Biochemist: Which surface does this nanobody cover on its target, a response regulatory domain-containing protein from Streptomyces?

The target sequence is MITVLLVATDEEAVVLREHIHRNPHFRVISHTPSPRLALAQAHVLLPDVAVLDPSMNGDSDPAVLFTGLRALAPPSGVILRTTPATADFPELGDVLEEGAVHRAPRDDENSLMEALITIGRRRESCDPDR

The starting nanobody is QVQLQESGGGLVQAGGSLRLSCAASAAIANIVFYGWYRQAPGKERAAAAAADSDDNTVAADSVKGRFTISRDNAKNTVYLQMNSLKPEDTAVYYCAAFYAAGPPRLYWGQGTQVTVSS

Backbone model:
Amino acid sequence: MITVLLVATDEEAVVLREHIHRNPHFRVISHTPSPRLALAQAHVLLPDVAVLDPSMNGDSDPAVLFTGLRALAPPSGVILRTTPATADFPELGDVLEEGAVHRAPRDDENSLMEALITIGRRRESCDPDR
Amino acid sequence: QVQLQESGGGLVQAGGSLRLSCAASAAIANIVFYGWYRQAPGKERAAAAAADSDDNTVAADSVKGRFTISRDNAKNTVYLQMNSLKPEDTAVYYCAAFYAAGPPRLYWGQGTQVTVSS
């Protein structure tokens, strides 16, 4: 069982939850549109992965959010859902290039599940330093 | 750089209440989030409750409905109200605050002991 925190509007979270729950290995345990609340939730709930949707609000610098999620013990996996307008986050380029964040284009209907499966395999290895 | 200091811990009988305080040396009004963590003997530190800068809260299932996190921005102080205490709540309690300024990071207090006797 791989636990998922969604950072998205309530409306988008309904869609994402239904999609993610098509695979019973994954369970959405919480959602919020707020990156700041998502960090607080992540520290309490210790999700295996956080899914960041473009619908999330802009109450925090994306670098702060990624830093906070990667600083958990164990670190949360991160999936960044992208659109053409949001695919270019140059301030996150180093984090993306290190493979700490997986991109999942919204227009690729398989990308989210593929990223979830990839992260799920790594976390089941019990190696926090991957 | 940022200092957090807890107070209000002590010995209390099961079913009792305590209120912990955490004084911060830097403004807390616009921090990313704040929280209370605890570490019982022989266990790893774990979060009990946390809140964001709009005071939306989250609590671990083990304390939900019994512990309430809050703050007073004018006093730069974070609180944990603990009700219906159980012996399992015995731990060192730490406050923490995640500041975005400089390199983003989580700052910790020194801890205060809470002991719940049956």

Structural biologist: Mainly a helical stretch from target Arg36 to Val44, plus a patch around target Val64. Nanobody Phe33 rests against target Leu39, Ala40 and His43, while CDR2 covers Arg36, Leu37 and the helix beyond. All structures and binding outcomes here are computer predictions, not measurements. Nanobody numbering is sequential, and each candidate is compared with the parent, the best design so far.

Biochemist: What happens with Asp52 to Asn, Ser53 to Arg and Phe98 to His in the nanobody?

Structural biologist: The combination is predicted to be severely damaging, leaving no reliable pose. Ser53 hydrogen-bonds to target Arg36, which might repel an arginine, and Phe98 lies against target Val64 and Gly68. No single mutation can be blamed.

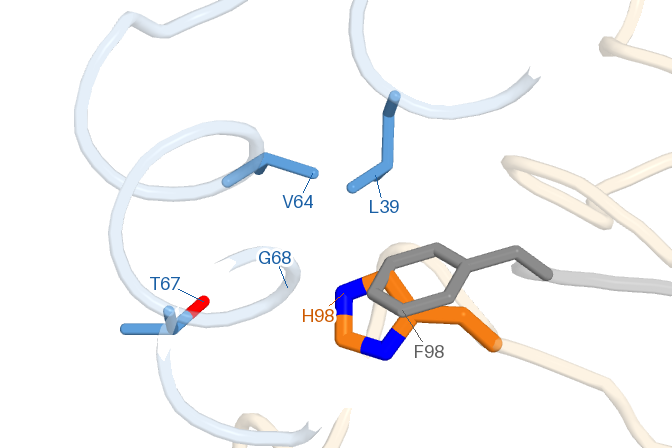
Phe98 to His near target Leu39, Val64 and Gly68, with the old side chain gray, the new one orange and target residues blue. Only one of the repeated predictions is pictured each time, with dashes for its possible hydrogen bonds; some don't hold up in repeat predictions, and the text doesn't count them.

Biochemist: And Asp52 to Ser alone?

Structural biologist: That is predicted to be advantageous, and becomes the parent. Both residues touch target Arg36 and Leu37, so contacts don't explain the gain. Perhaps an uncharged group is easier to bury beside leucine.

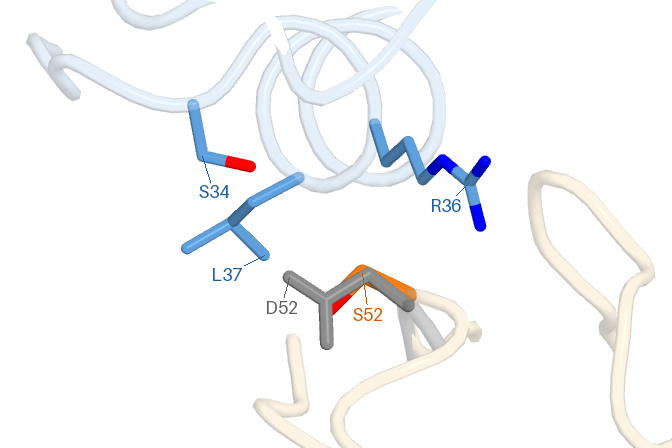
Asp52 to Ser beside target Ser34, Arg36 and Leu37.

Biochemist: What about Asn56 to Phe, also in CDR2?

Structural biologist: The prediction is that it's damaging. The ring meets target Leu37, as asparagine does, but nanobody Asp54 now approaches target Asp59. Repulsion between those acids may be the cost.

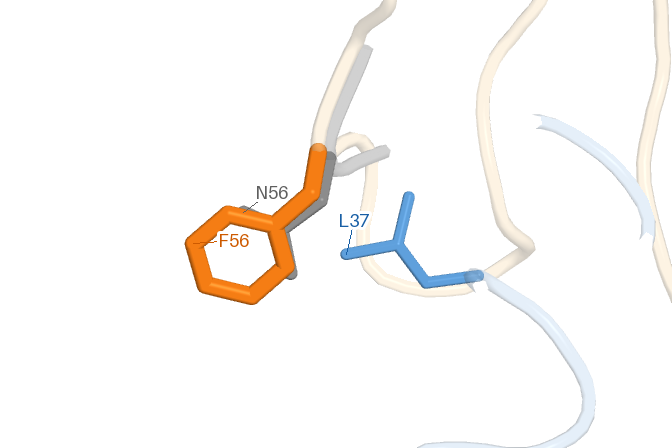
Asn56 to Phe beside target Leu37.

Biochemist: Phe33 to Ile with Ser52 to Tyr?

Structural biologist: Predicted to be very damaging, with no dependable pose. Isoleucine may cover target Leu39, Ala40 and His43 less fully than a ring, or tyrosine may crowd target Arg36 and Leu37.

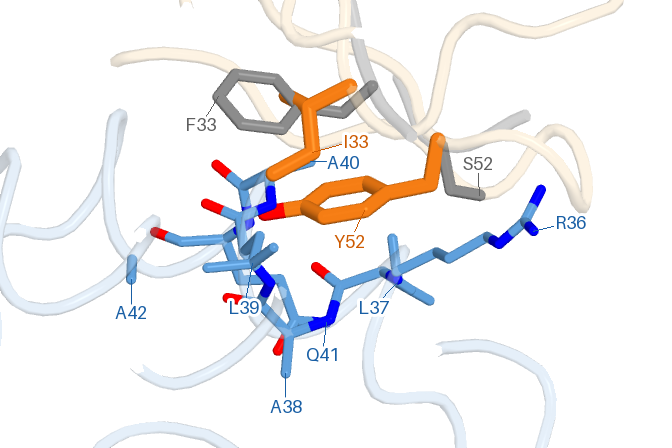
Ser52 to Tyr and Phe33 to Ile, laid onto the parent's pose near target Arg36, Leu37, Leu39 and Ala40.

Biochemist: How does Phe33 to Asn fare with Val58 to Met?

Structural biologist: This pair is also expected to be severely damaging, and its placement is uncertain. A polar amide replaces the hydrophobic ring, while a long, flexible chain replaces the compact valine on target Ala40, Gln41 and Val44. Either could disrupt packing.

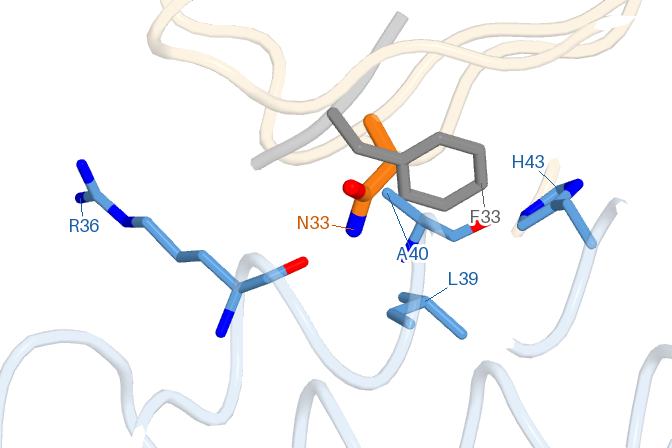
Phe33 to Asn near target Leu39, Ala40 and His43.

Biochemist: Suppose Asn56 goes to Ser.

Structural biologist: It's predicted to be tolerated, with essentially no change, so the parent stays. Serine keeps the contact with target Leu37, suggesting the amide is dispensable.

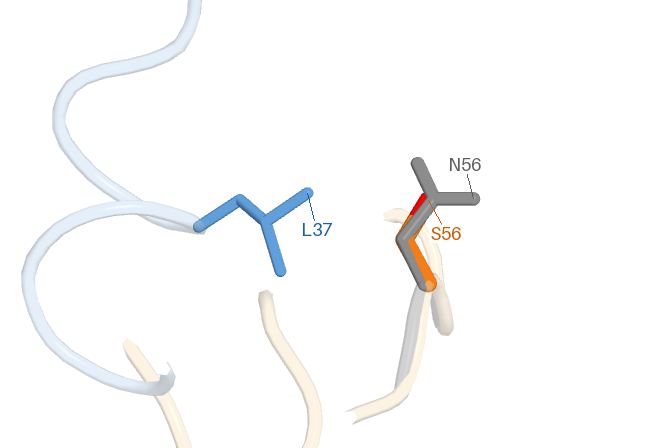
Asn56 to Ser beside target Leu37.

Biochemist: What of Ser52 to Gly, Phe98 to Tyr and Arg105 to Lys?

Structural biologist: Together they are predicted to be advantageous, and all pass into the new parent. The ring at 98 trades target Val64 and Gly68 for Leu39, and nanobody Val58 gains target Leu45. Gly52 only grazes the helix, and neither residue at 105 makes lasting contact. The nanobody may settle better, but the credit can't be divided.

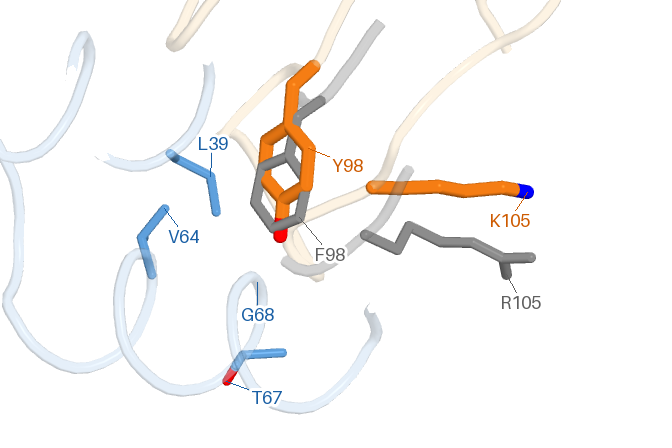
Phe98 to Tyr and Arg105 to Lys, with target Leu39, Val64 and Gly68.

Biochemist: Ile28 to Val, in CDR1?

Structural biologist: That mutation is predicted to be damaging. Neither residue steadily touches the target, but nanobody Asn30 loses its backbone hydrogen bond to target Arg36. Isoleucine may help shape the loop.

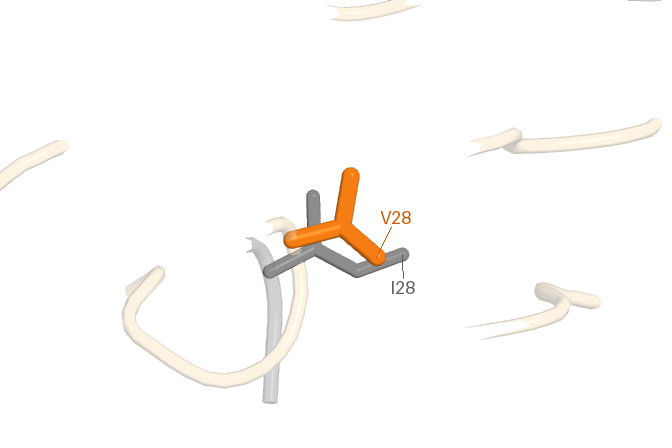
Ile28 to Val, with no target residue close enough to draw.

Biochemist: And Thr57 to Lys?

Structural biologist: Damaging, the prediction says. Both residues merely brush target Leu37, yet nanobody Val32 loses target Val64 and Tyr98 loses target Leu39. The local contact doesn't explain those distant shifts.

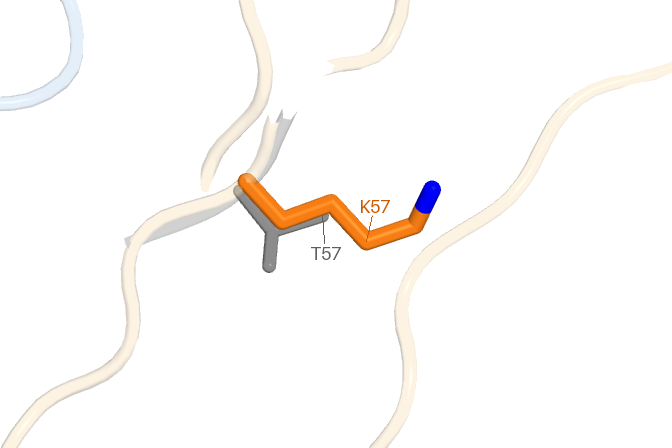
Thr57 to Lys, with no target residue near enough to show.

Biochemist: How about Ile31 to Ala with Gly52 to Ile?

Structural biologist: This candidate is predicted to be advantageous and takes over as parent. Ile52 packs against target Leu37 and Arg36, plausibly filling space that glycine leaves empty. Position 31 keeps its backbone hydrogen bond to Arg36, and nanobody Val32 gains one as Asn30 loses its own. The gain comes despite nanobody Arg71 approaching that like-charged arginine, and neither mutation is isolated.

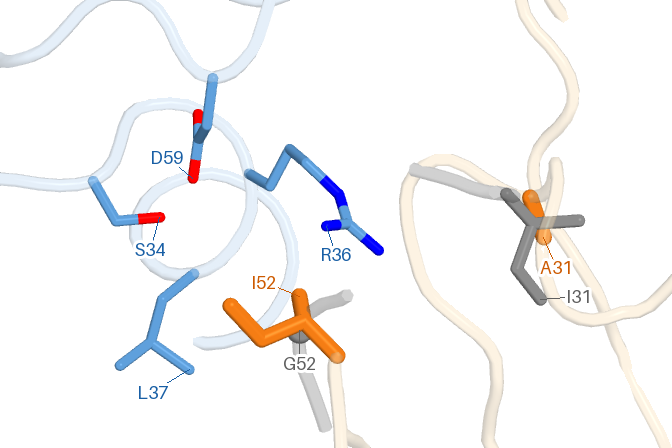
Gly52 to Ile and Ile31 to Ala near target Arg36, Leu37 and Asp59.

Biochemist: Ile28 to Thr, Ile52 to Asp and Val58 to Phe?

Structural biologist: The trio is predicted to be highly damaging, and no convincing pose emerges. Aspartate puts charge beside target Leu37, phenylalanine may crowd target Ala40 and Val44, and threonine might disturb CDR1.

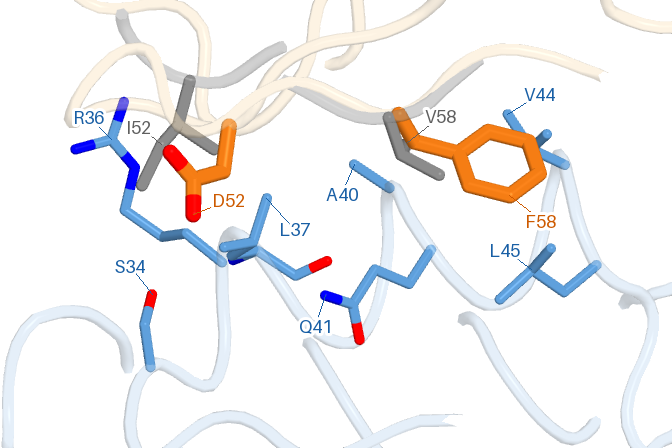
Val58 to Phe and Ile52 to Asp, laid onto the parent's pose near target Arg36, Leu37, Ala40 and Val44.

Biochemist: What if Ile52 to Asp comes with Tyr98 to Leu?

Structural biologist: That too is predicted to be severely damaging. Asp52 still meets target Arg36 and Leu37, but Leu98 hardly reaches target Leu39, and nanobody Ala31 and Val32 lose their backbone bonds to Arg36. Nanobody Ser53 now bonds to Arg36, Pro104 meets target Val64 and Arg71 moves away from Arg36, apparently without compensating.

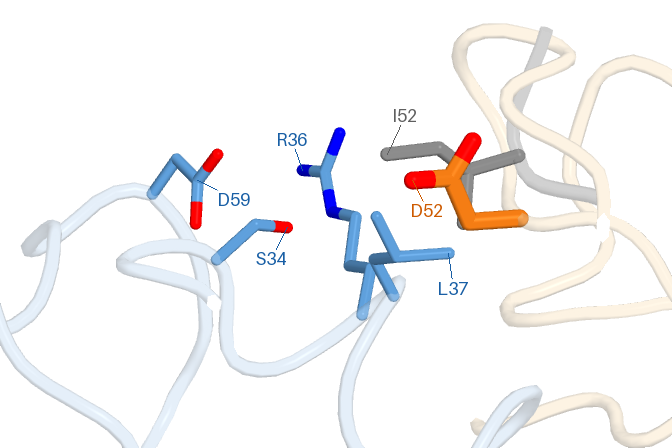
Ile52 to Asp near target Arg36, Leu37 and Asp59.

Biochemist: Phe33 to Ile with Tyr98 to Phe?

Structural biologist: A strongly damaging pair, by prediction, with no trustworthy pose. Both positions touch target Leu39 in the parent. Earlier parents carry Phe98, so I suspect Ile33 more, although the tyrosine hydroxyl could matter by now.

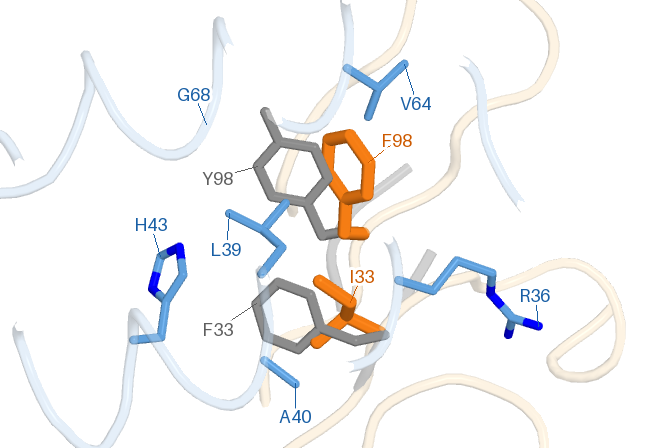
Phe33 to Ile and Tyr98 to Phe, laid onto the parent's pose near target Leu39, Ala40, His43 and Val64.

Biochemist: And Phe33 to Tyr with Tyr98 to Gln?

Structural biologist: These are predicted to be very damaging, leaving the pose unresolved. Both add polarity around target Leu39, and glutamine also removes a ring, so hydrophobic packing probably suffers.

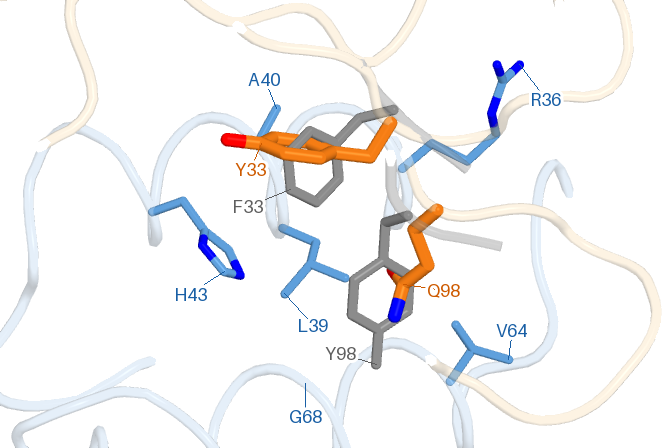
Phe33 to Tyr and Tyr98 to Gln, laid onto the parent's pose near target Leu39, His43 and Val64.

Biochemist: Within CDR2, Ala51 to Asn, Ile52 to Glu and Val58 to Ile?

Structural biologist: Prediction makes this set severely damaging, without a settled pose. Ala51 only skims target Ala40. Glutamate might seem suited to target Arg36, but it replaces hydrophobic contact with target Leu37. Added bulk at 51 or 58 could also contribute.

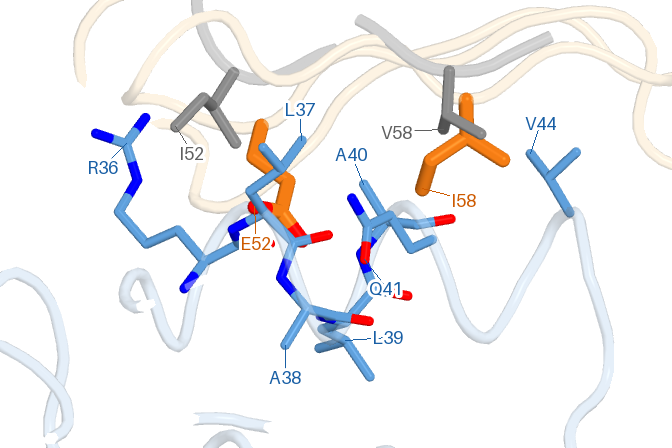
Val58 to Ile and Ile52 to Glu, laid onto the parent's pose near target Arg36, Leu37, Ala40 and Val44.

Biochemist: Phe33 to Tyr alongside Val58 to Phe?

Structural biologist: They are predicted to be highly damaging, and no clear pose results. Both original side chains touch target Ala40, so enlarging them may hold the nanobody off the helix.

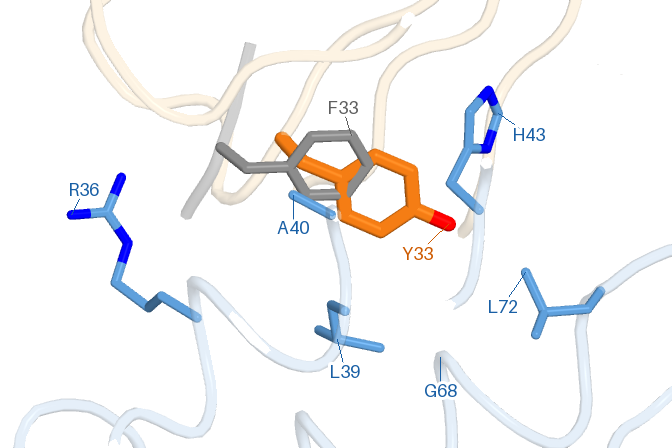
Phe33 to Tyr near target Leu39, Ala40 and His43.

Biochemist: What does Tyr98 to Asn do alone?

Structural biologist: By itself it's predicted to be severely damaging, with no reliable placement. A short polar amide probably can't replace the ring's cover over target Leu39.

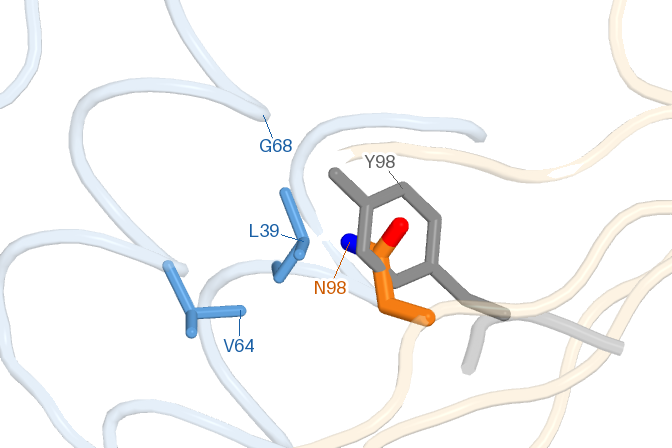
Tyr98 to Asn near target Leu39, Val64 and Gly68.

Biochemist: And Tyr98 to His?

Structural biologist: Histidine is likewise predicted to be very damaging, and the pose is uncertain. Aromaticity alone seems insufficient beside target Leu39, since this ring is smaller and more polar than tyrosine's or phenylalanine's.

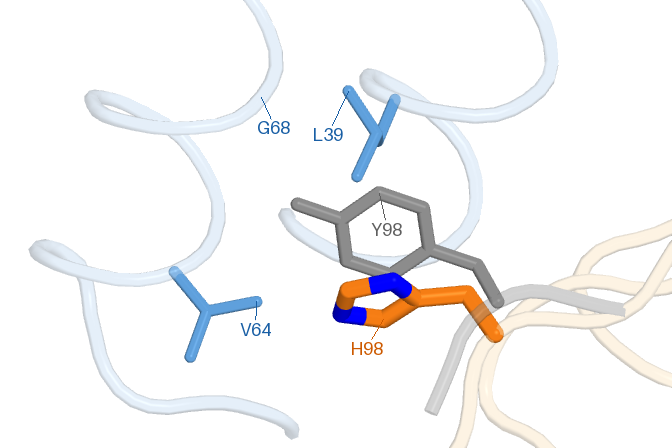
Tyr98 to His, laid onto the parent's pose near target Leu39, Val64 and Gly68.

Biochemist: Which design comes out best overall?

Structural biologist: The one carrying Ile31 to Ala, Asp52 to Ile, Phe98 to Tyr and Arg105 to Lys. It is predicted to bind far better than the start, with a confidently modelled interface.

Its sequence is QVQLQESGGGLVQAGGSLRLSCAASAAIANAVFYGWYRQAPGKERAAAAAAISDDNTVAADSVKGRFTISRDNAKNTVYLQMNSLKPEDTAVYYCAAYYAAGPPKLYWGQGTQVTVSS

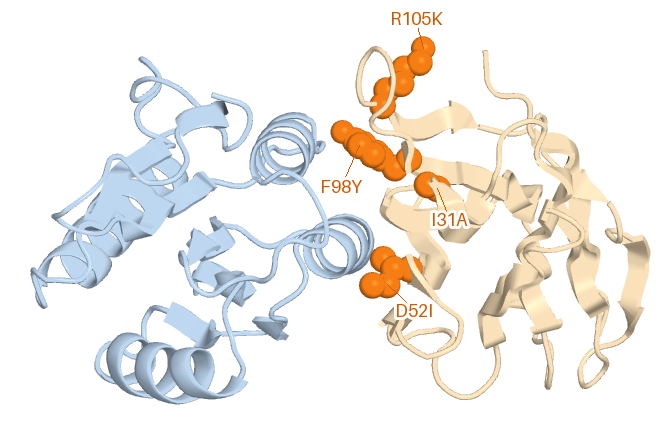
The final complex, with the target pale blue, the nanobody pale orange and side chains that differ from the start as orange spheres.

Biochemist: So what does this target want from a binder?

Structural biologist: The predictions favor hydrophobic cover along its helix, with hydrogen bonds from the nanobody backbone at 31 and 32 to target Arg36, and from framework Tyr37 to target His43. They favor a large ring at nanobody 98, with tyrosine meeting target Leu39, and an uncharged residue at 52, with isoleucine against target Arg36 and Leu37. Position 56 takes a small polar residue, either asparagine or serine.

They also favor keeping Phe33 over target Leu39, Ala40 and His43, and compact Val58 over target Ala40, Gln41 and Val44, though those positions only change alongside others. They disfavor acids at 52, phenylalanine at 56 and smaller polar residues at 98. Even Ile28 and Thr57, with little or no target contact, are predicted to be better kept than swapped for valine and lysine.